Researcher: Which surface does this nanobody cover on its target, a GNAT family acetyltransferase from Victivallales?

The target sequence is MNSNSVEYRELSVISPEMTEEMTELYRQAGWLAPEESGAFIPRAMAGSTVALGVFDGSRLIGMGRAVSDGVSDAYIQDIAVSPDYRKRGIGGEIVRHIVAALRARGIDWIGLVGEPGTEHFYEELGFTRKPGYTLWKL

The starting nanobody is QVQLQESGGGLVQAGGSLRLSCAASGNINSDMVMGWYRQAPGKEREFVAGIYLTLRFYADSVKGRFTISRDNAKNTVYLQMNSLKPEDTAVYYCAAWSFSSNYDYWGQGTQVTVSS

Here is the predicted structure of the unmutated complex.
């Protein structure tokens, strides 16, 4: 299999076309209702310490990001892969690329809130589950 | 189980260029994160540049002036430093991190001195 099927890129500027593609990834992940706007996405990505896109040719088929204080802590979030591209290891490679970018910057405390059922996925990537913590949302 | 050896440091005038090399040996694999840090006297060590697979990362202070690259056949990472400034004076360290062992590996450092 040729290695050119998908390409991983760190993102800086999010075009209108890419915003539409990311909005669809958010919807497919269940994070946006069909009527909800993705207009926040360019600012969210610009405010992220790492924003990563995965491309098949010119088409965005995966994404992820991390938010950090720039010194010690980072949180990985919004990991999404287009349904047609799932089960190919792309989700794991998104996380590995984000971790690599954070580690290269000297950030060594890296956390996340995993969706239910993703425990083995993150354990295989080297994360340790922290029992006794709960997510609180306003 | 990974040894890192820097070379290429030295004294250079402002506006000049240097190329640092980091030769890696031991238990090397292709998905190690490698990069460069620097530490000036009296300051904390700071990130300069990093490389993972096809991705390159740079501190804002060096973007456009420094370029990181890798020669996988030689297990060597390079830092091409152009348009050097006195503020770039520091000991430069090569570093590597392994996903499989979650260990940080560090070289001994090489001095870069940029005179005005």
């Amino acid at each position: 299999m040729n290695s050119n099927s998908v390409e991983y890129r760190e993102l800086s500027v999010i075009s209108p076309e890419m915003t539409e593609e990311m909005t669809e990834l958010y919807r497919q992940a269940g994070w946006l209702a069909p009527e909800e706007s993705g207009a926040f996405i360019p600012r969210a990505m610009a405010g992220s310490t790492v924003a990563l896109g995965v491309f098949d040719g010119s088409r965005l088929i995966g994404m992820g990001r991390a938010v950090s204080d720039g010194v010690s802590d980072a949180y990985i979030q919004d990991i999404a892969v287009s349904p047609d591209y799932r089960k190919r290891g792309i989700g794991g490679e998104i996380v590995r690329h984000i971790v690599a970018a954070l580690r290269a910057r000297g950030i060594d405390w890296i956390g996340l809130v995993g969706e239910p059922g993703t425990e083995h996925f993150y354990e295989e990537l080297g994360f340790t589950r922290k029992p006794g913590y709960t997510l609180w949302k306003l | 189980q990974v040894q890192l050896q820097e070379s290429g440091g030295g004294l250079v005038q402002a506006g000049g260029s240097l190329r640092l090399s980091c030769a890696a040996s031991g238990n090397i694999n292709s998905d190690m994160v490698m990069g460069w840090y620097r530490q000036a006297p009296g300051k904390e060590r700071e990130f300069v540049a990093g490389i993972y697979l096809t991705l390159r990362f740079y501190a804002d202070s060096v973007k456009g002036r420094f370029t990181i690259s890798r020669d996988n056949a030689k297990n060597t990472v390079y830092l091409q430093m152009n348009s050097l400034k006195p503020e770039d004076t520091a000991v430069y360290y090569c570093a590597a991190w392994s996903f499989s062992s979650n260990y940080d590996y560090w070289g001994q450092g090489t001095q870069v001195t940029v005179s005005s």

Modeller: Mostly one face of a helix, with small hydrophobic residues flanked by charged ones, plus a little of the neighbouring strands. Both the structures and each change's effect on binding are computed, not measured. Numbering is sequential along each chain, with no antibody scheme.

At the start, binder V33, F47 and F57 cover the target's alanine patch of A100, A101 and A104. In CDR2, Y52 and L55 meet target H97, while W97 and F99 of CDR3 lie against target V99. Binder D31 and D104 pair with target R96 and R103, respectively.

Researcher: Would the nanobody bind better or worse after L53R+F99L?

Modeller: Better, by prediction, so this becomes the parent sequence. Binder L53 only grazes target E93 and H97, whereas R53 forms a salt bridge with E93. Binder L99 keeps the phenylalanine's contacts with target R96, V99 and A100. Elsewhere, packing shifts and binder Y37 loses hydrogen bonds to the target backbone. The new charge pair plausibly helps, but neither change can be credited alone.

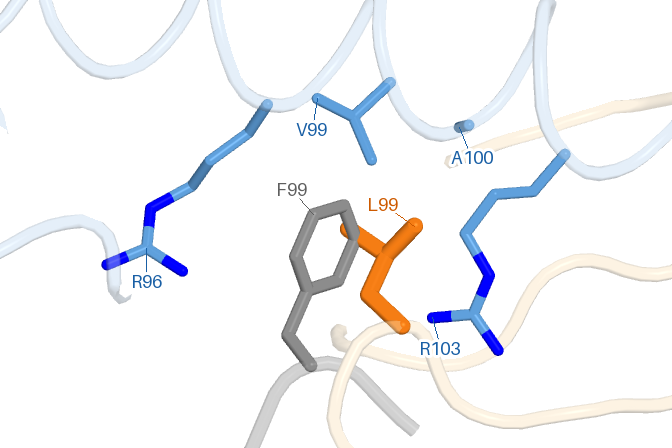
Binder F99L beside target R96, V99, A100 and R103, with the old side chain gray, the new one orange and target residues blue. In every panel, a dashed line is a polar contact in that particular model; the description keeps to bonds found in a majority of the models.

Researcher: Would you expect D31F+L99P to stabilise or destabilise the complex?

Modeller: It is likely to be greatly destabilised, and the parent sequence stays. Binder D31 only brushes target R96, while L99 rests on the helix; the variant has no reliable placement. Proline could distort CDR3, and phenylalanine removes a charge that complements the arginine, but their effects cannot be separated.

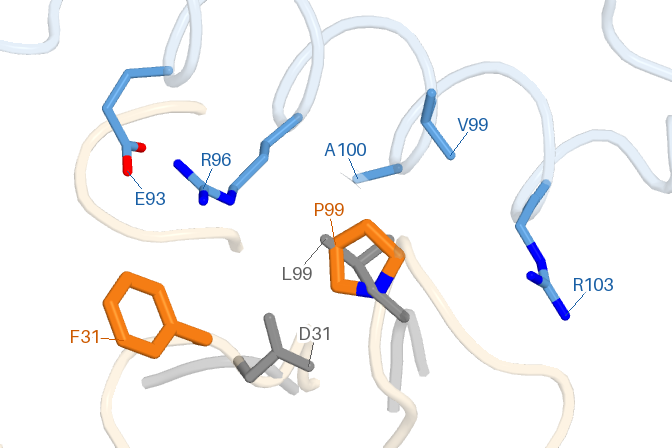
Binder D31F+L99P with target E93, R96, V99, A100 and R103.

Researcher: Does N102H favour or disfavour binding?

Modeller: Neither, in the predictions, and it is not kept. Binder N102 in CDR3 scarcely reaches target R103, and histidine finds no lasting contact, suggesting a peripheral position.

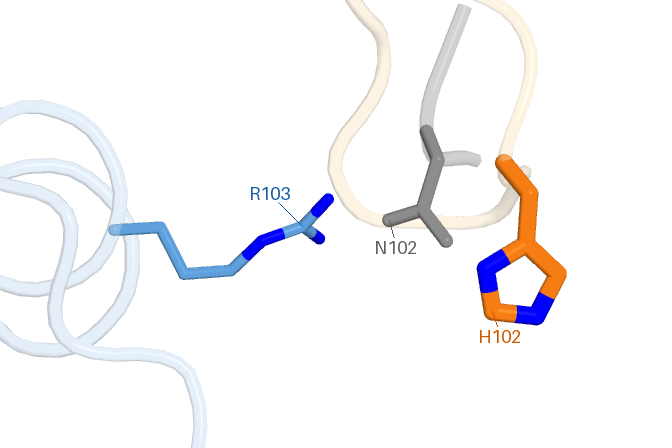
Binder N102H with target R103.

Researcher: How does S101G change affinity for the target?

Modeller: Predicted affinity is about unchanged, so serine stays. A backbone hydrogen bond links binder S101 to target R103, while glycine makes no persistent contact. That bond apparently contributes little.

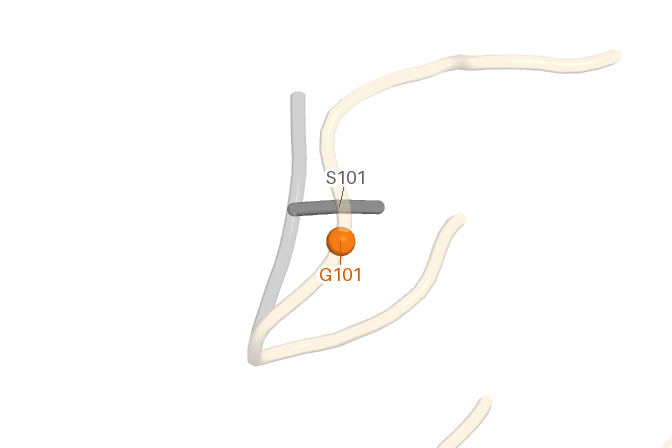
Binder S101G, with no target residue close enough to draw.

Researcher: Which direction does affinity move with R56T?

Modeller: Upward, as computed, and T56 joins the parent sequence. Both arginine and threonine at this CDR2 position only skim target E10, so the contacts do not explain the gain.

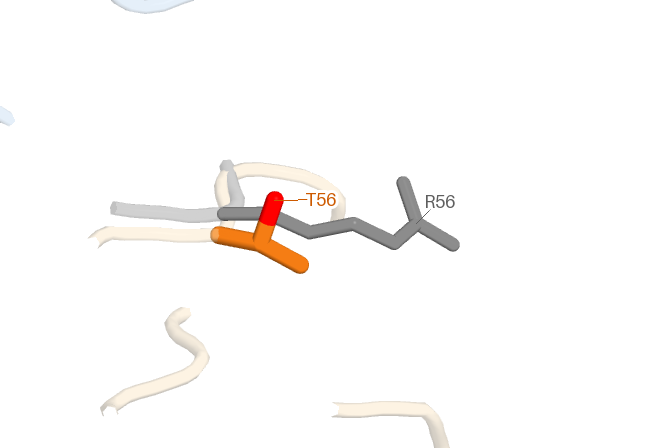
Binder R56T, with no target residue within drawing distance.

Researcher: Is R53A+S101E a gain, a loss or neutral for binding?

Modeller: A large predicted loss, so neither is kept. In the parent sequence, R53 pairs with target E93 and S101 lightly touches target R103; the variant cannot be placed with confidence. Alanine cannot form that salt bridge, a plausible cause, though the glutamate in CDR3 may also matter.

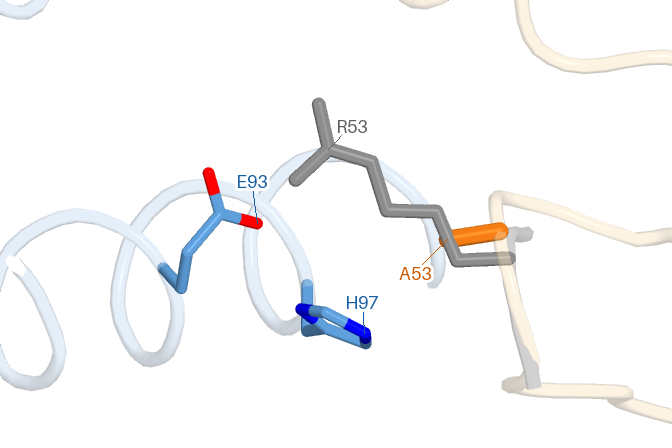
Binder R53A with target E93 and H97.

Researcher: Would binding be better or worse after L99W?

Modeller: Worse, according to the predictions, so leucine stays. Tryptophan retains contact with target R96, V99 and A100, reaches L125 and adds a backbone hydrogen bond to R103. However, binder W97 leaves target A100, and binder R53 approaches the similarly charged target R96. The bulky ring may unsettle its neighbours.

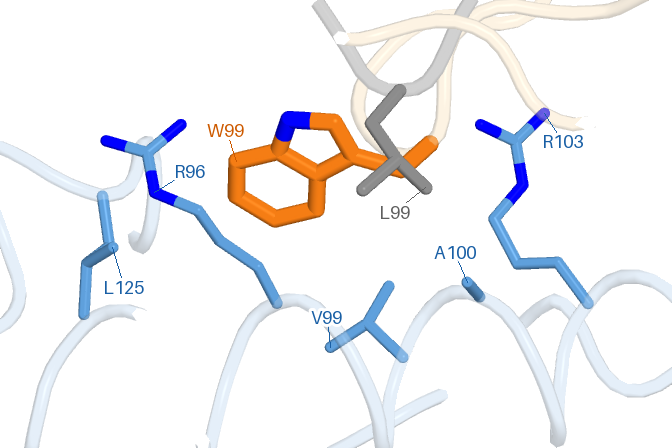
Binder L99W with target R96, V99, A100, R103 and L125.

Researcher: What would you expect L99V to do to the stability of the complex?

Modeller: The complex is likely destabilised, and the change is dropped. Valine touches the same target residues as leucine, and both it and binder S101 gain backbone hydrogen bonds to target R103. Binder R53 again nears target R96. Perhaps a shorter side chain, branched next to the backbone, fills this spot less well.

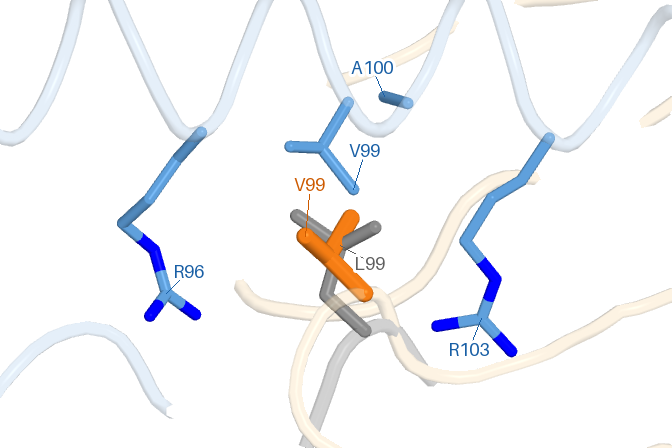
Binder L99V with target R96, V99, A100 and R103.

Researcher: Comment on whether L55I favours or disfavours binding.

Modeller: It is predicted to disfavour binding strongly, so the parent sequence stands. Binder L55 lies where target strand residues R9, E10 and L52 meet H97 of the helix. Isoleucine keeps these and adds target Y8, while binder R53 moves close to target R96. The earlier branching may fit poorly, but the contacts hardly account for so large a drop.

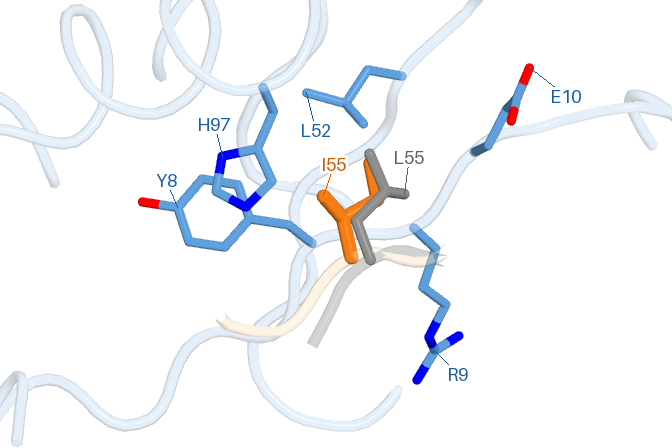
Binder L55I with target Y8, R9, E10, L52 and H97.

Researcher: How does Y52L+T56S change affinity?

Modeller: It lowers the modelled affinity sharply, and both are discarded. Binder Y52 lies across target R96, H97 and A100, whereas leucine only grazes R96 and A100. Serine, like threonine, hardly meets target E10. Binder V33 and F47 lose their packing against target A100 and R105, respectively, although binder Y58 gains a backbone hydrogen bond to R105. The contacts point to the missing ring, but this round does not isolate it.

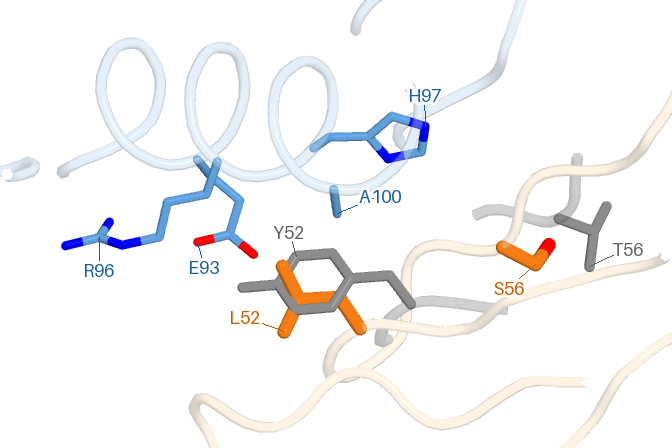
Binder Y52L+T56S with target E93, R96, H97 and A100.

Researcher: Which way does affinity move with L55F?

Modeller: Upward, by prediction, and F55 enters the parent sequence. It meets the same target residues as leucine: R9, E10, L52 and H97. A broad, flat ring may fill the junction of strands and helix more snugly. Given the isoleucine result, shape seems to matter here beyond hydrophobicity alone.

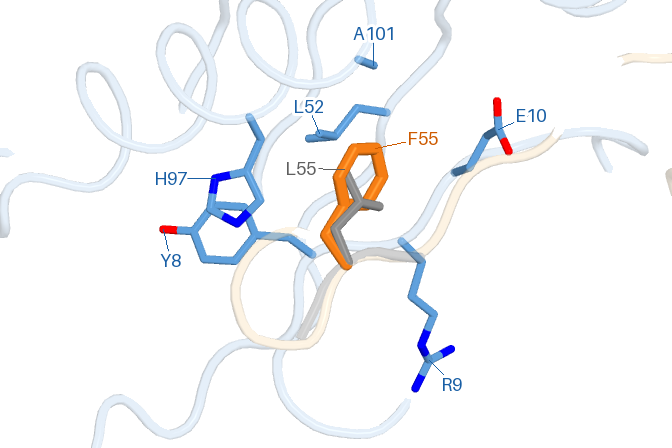
Binder L55F with target Y8, R9, E10, L52, H97 and A101.

Researcher: Label F57E+W97D as gain, loss or neutral.

Modeller: Loss, computed to be a large one, so both aromatics stay. Binder F57 covers target A101 and A104, and binder W97 covers target A100, R103 and A104. With the two acids, no dependable binding arrangement emerges. Burying carboxylates against alanines would strip away their water without supplying polar partners, though either change could dominate.

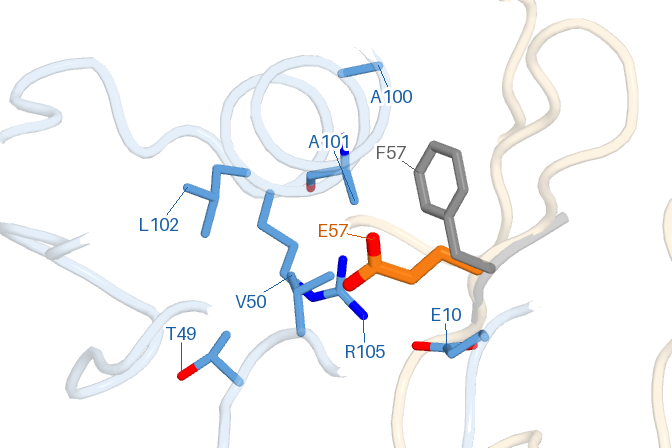
Binder F57E laid onto the parent sequence's pose, with target residues including E10, A100, A101 and R105.

Researcher: Would the nanobody bind better or worse after T56A?

Modeller: Neither; binding is expected to be similar, and threonine is retained. Both residues make only glancing contact with target E10, so the threonine hydroxyl seems dispensable.

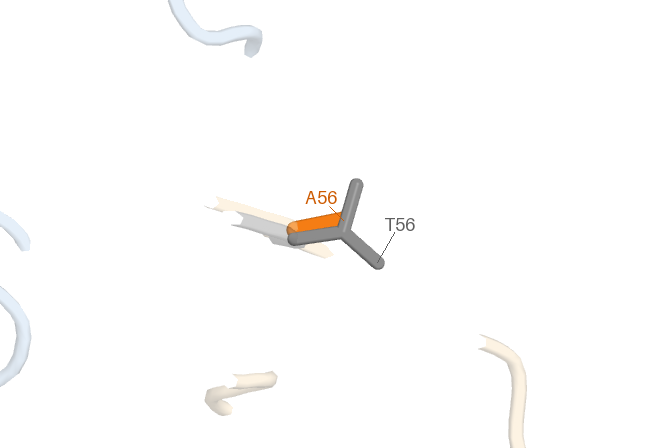
Binder T56A, with no target residue near enough to show.

Researcher: Would you expect Y52K to make the complex more or less stable?

Modeller: Much less stable, the predictions say, and tyrosine remains. Its ring rests on target R96, H97 and A100, while the lysine variant has no trustworthy pose. Lysine would replace a broad packing surface with a flexible chain and bring positive charge near target R96, and both could hurt.

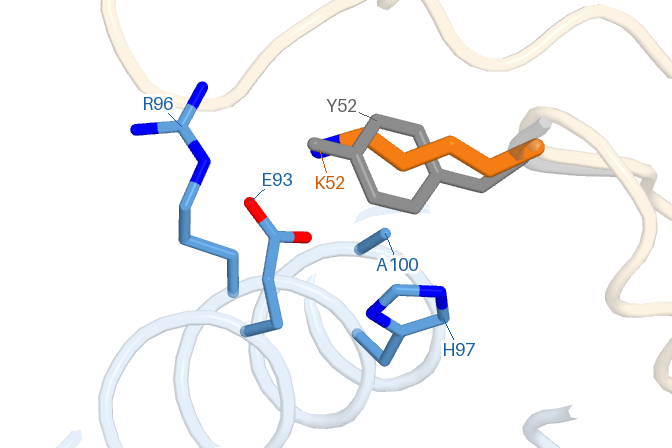
Binder Y52K laid onto the parent sequence's pose, with target E93, R96, H97 and A100.

Researcher: Does F57W+L99I favour or disfavour binding?

Modeller: It heavily disfavours modelled binding and is not carried forward. Binder W57 adds target A100 to the phenylalanine's A101 and A104. Binder I99 keeps leucine's other contacts but loses target V99. Crowding over the alanines or a poorer fit of isoleucine could be responsible.

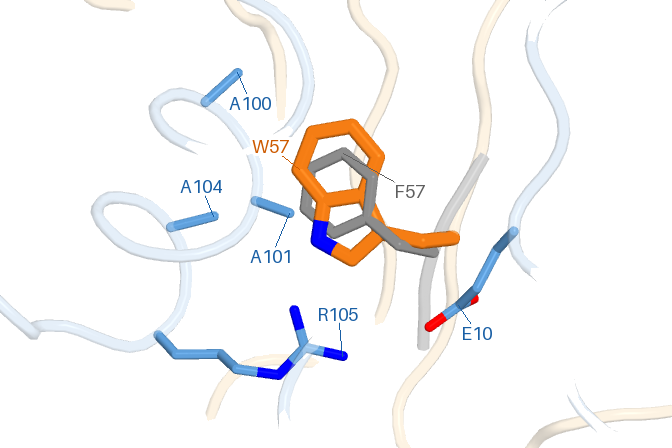
Binder F57W with target E10, A100, A101, A104 and R105.

Researcher: How does Y52L alone change affinity?

Modeller: It lowers predicted affinity, so the parent sequence holds. Leucine keeps target H97 but gives up R96 and A100, and binder V33 also loses target A100. This supports a need for tyrosine's breadth. The drop is smaller than with Y52L+T56S, but the parent sequence now carries F55, so the difference cannot be assigned to serine.

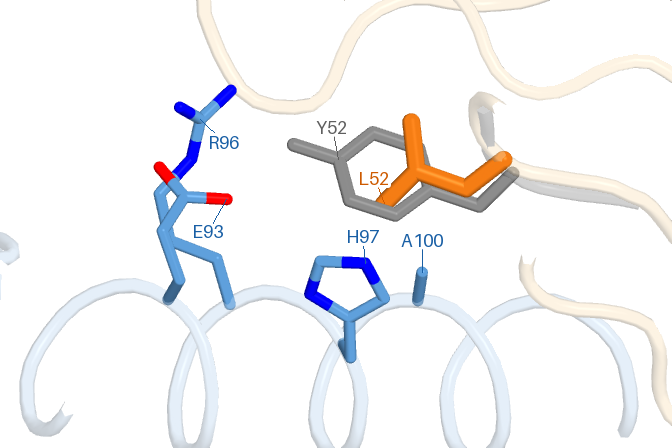
Binder Y52L with target E93, R96, H97 and A100.

Researcher: Which direction does affinity move with M34V+W97L?

Modeller: Upward, as modelled, and both join the parent sequence. Binder position 34 in CDR1 has no stable target contact with either residue. Binder W97 presses against target A100, R103 and A104, whereas leucine only brushes the latter two. Meanwhile, binder V33 gains packing on target A104, and target R103 gains a backbone hydrogen bond with binder S98 and a salt bridge with binder D104. The smaller leucine may let its neighbours settle closer, or V34 may act indirectly.

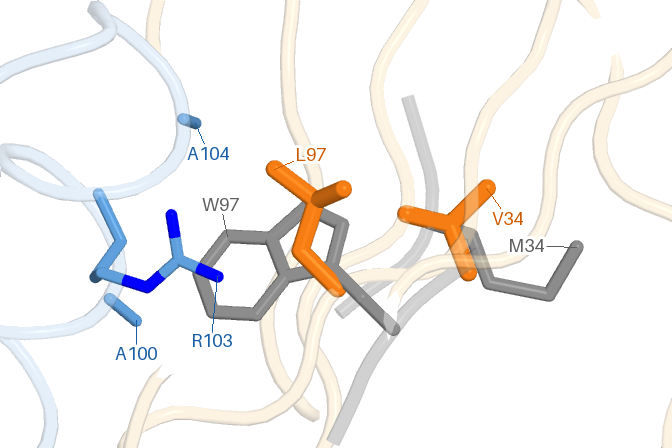
Binder M34V+W97L with target A100, R103 and A104.

Researcher: Which design is best overall?

Modeller: The one carrying M34V+L53R+L55F+R56T+W97L+F99L. It is predicted to bind far better than the start, and its interface is modelled with confidence.

Its sequence is QVQLQESGGGLVQAGGSLRLSCAASGNINSDMVVGWYRQAPGKEREFVAGIYRTFTFYADSVKGRFTISRDNAKNTVYLQMNSLKPEDTAVYYCAALSLSSNYDYWGQGTQVTVSS

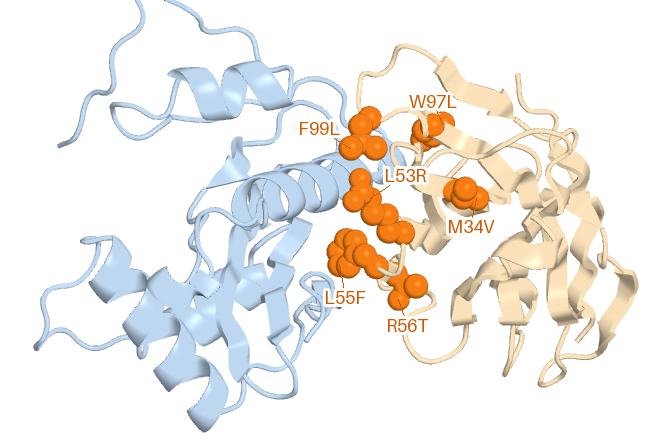
The whole final complex, with the target pale blue, the binder pale orange and side chains that differ from the start as orange spheres.

Researcher: What does this target want from a binder?

Modeller: The predictions favour closely fitted hydrophobic side chains along the helix, with complementary charges at the edges. The clearest preferences, each supported by single changes, are binder Y52 across target R96, H97 and A100, binder F55 at the junction with the strands, and binder L99 against target V99, where both tryptophan and valine do worse. Binder V33, F47 and F57 supply nonpolar cover for the alanine patch.

At the edges, the favoured design pairs binder R53 with target E93 and binder D104 with target R103, though no round isolates either bridge. It also has binder R53 near target R96, so that proximity alone does not explain the poorer variants. Binder position 56 does better with threonine than arginine and accepts alanine, and position 97 need not be aromatic, at least alongside V34.

The predictions argue against leucine or lysine at binder position 52 and isoleucine at 55. From paired changes, and so less certainly, they also discourage acids over the alanine patch and proline at binder position 99. Reaching more target residues is not enough: the predictions favour a side chain whose shape suits its site.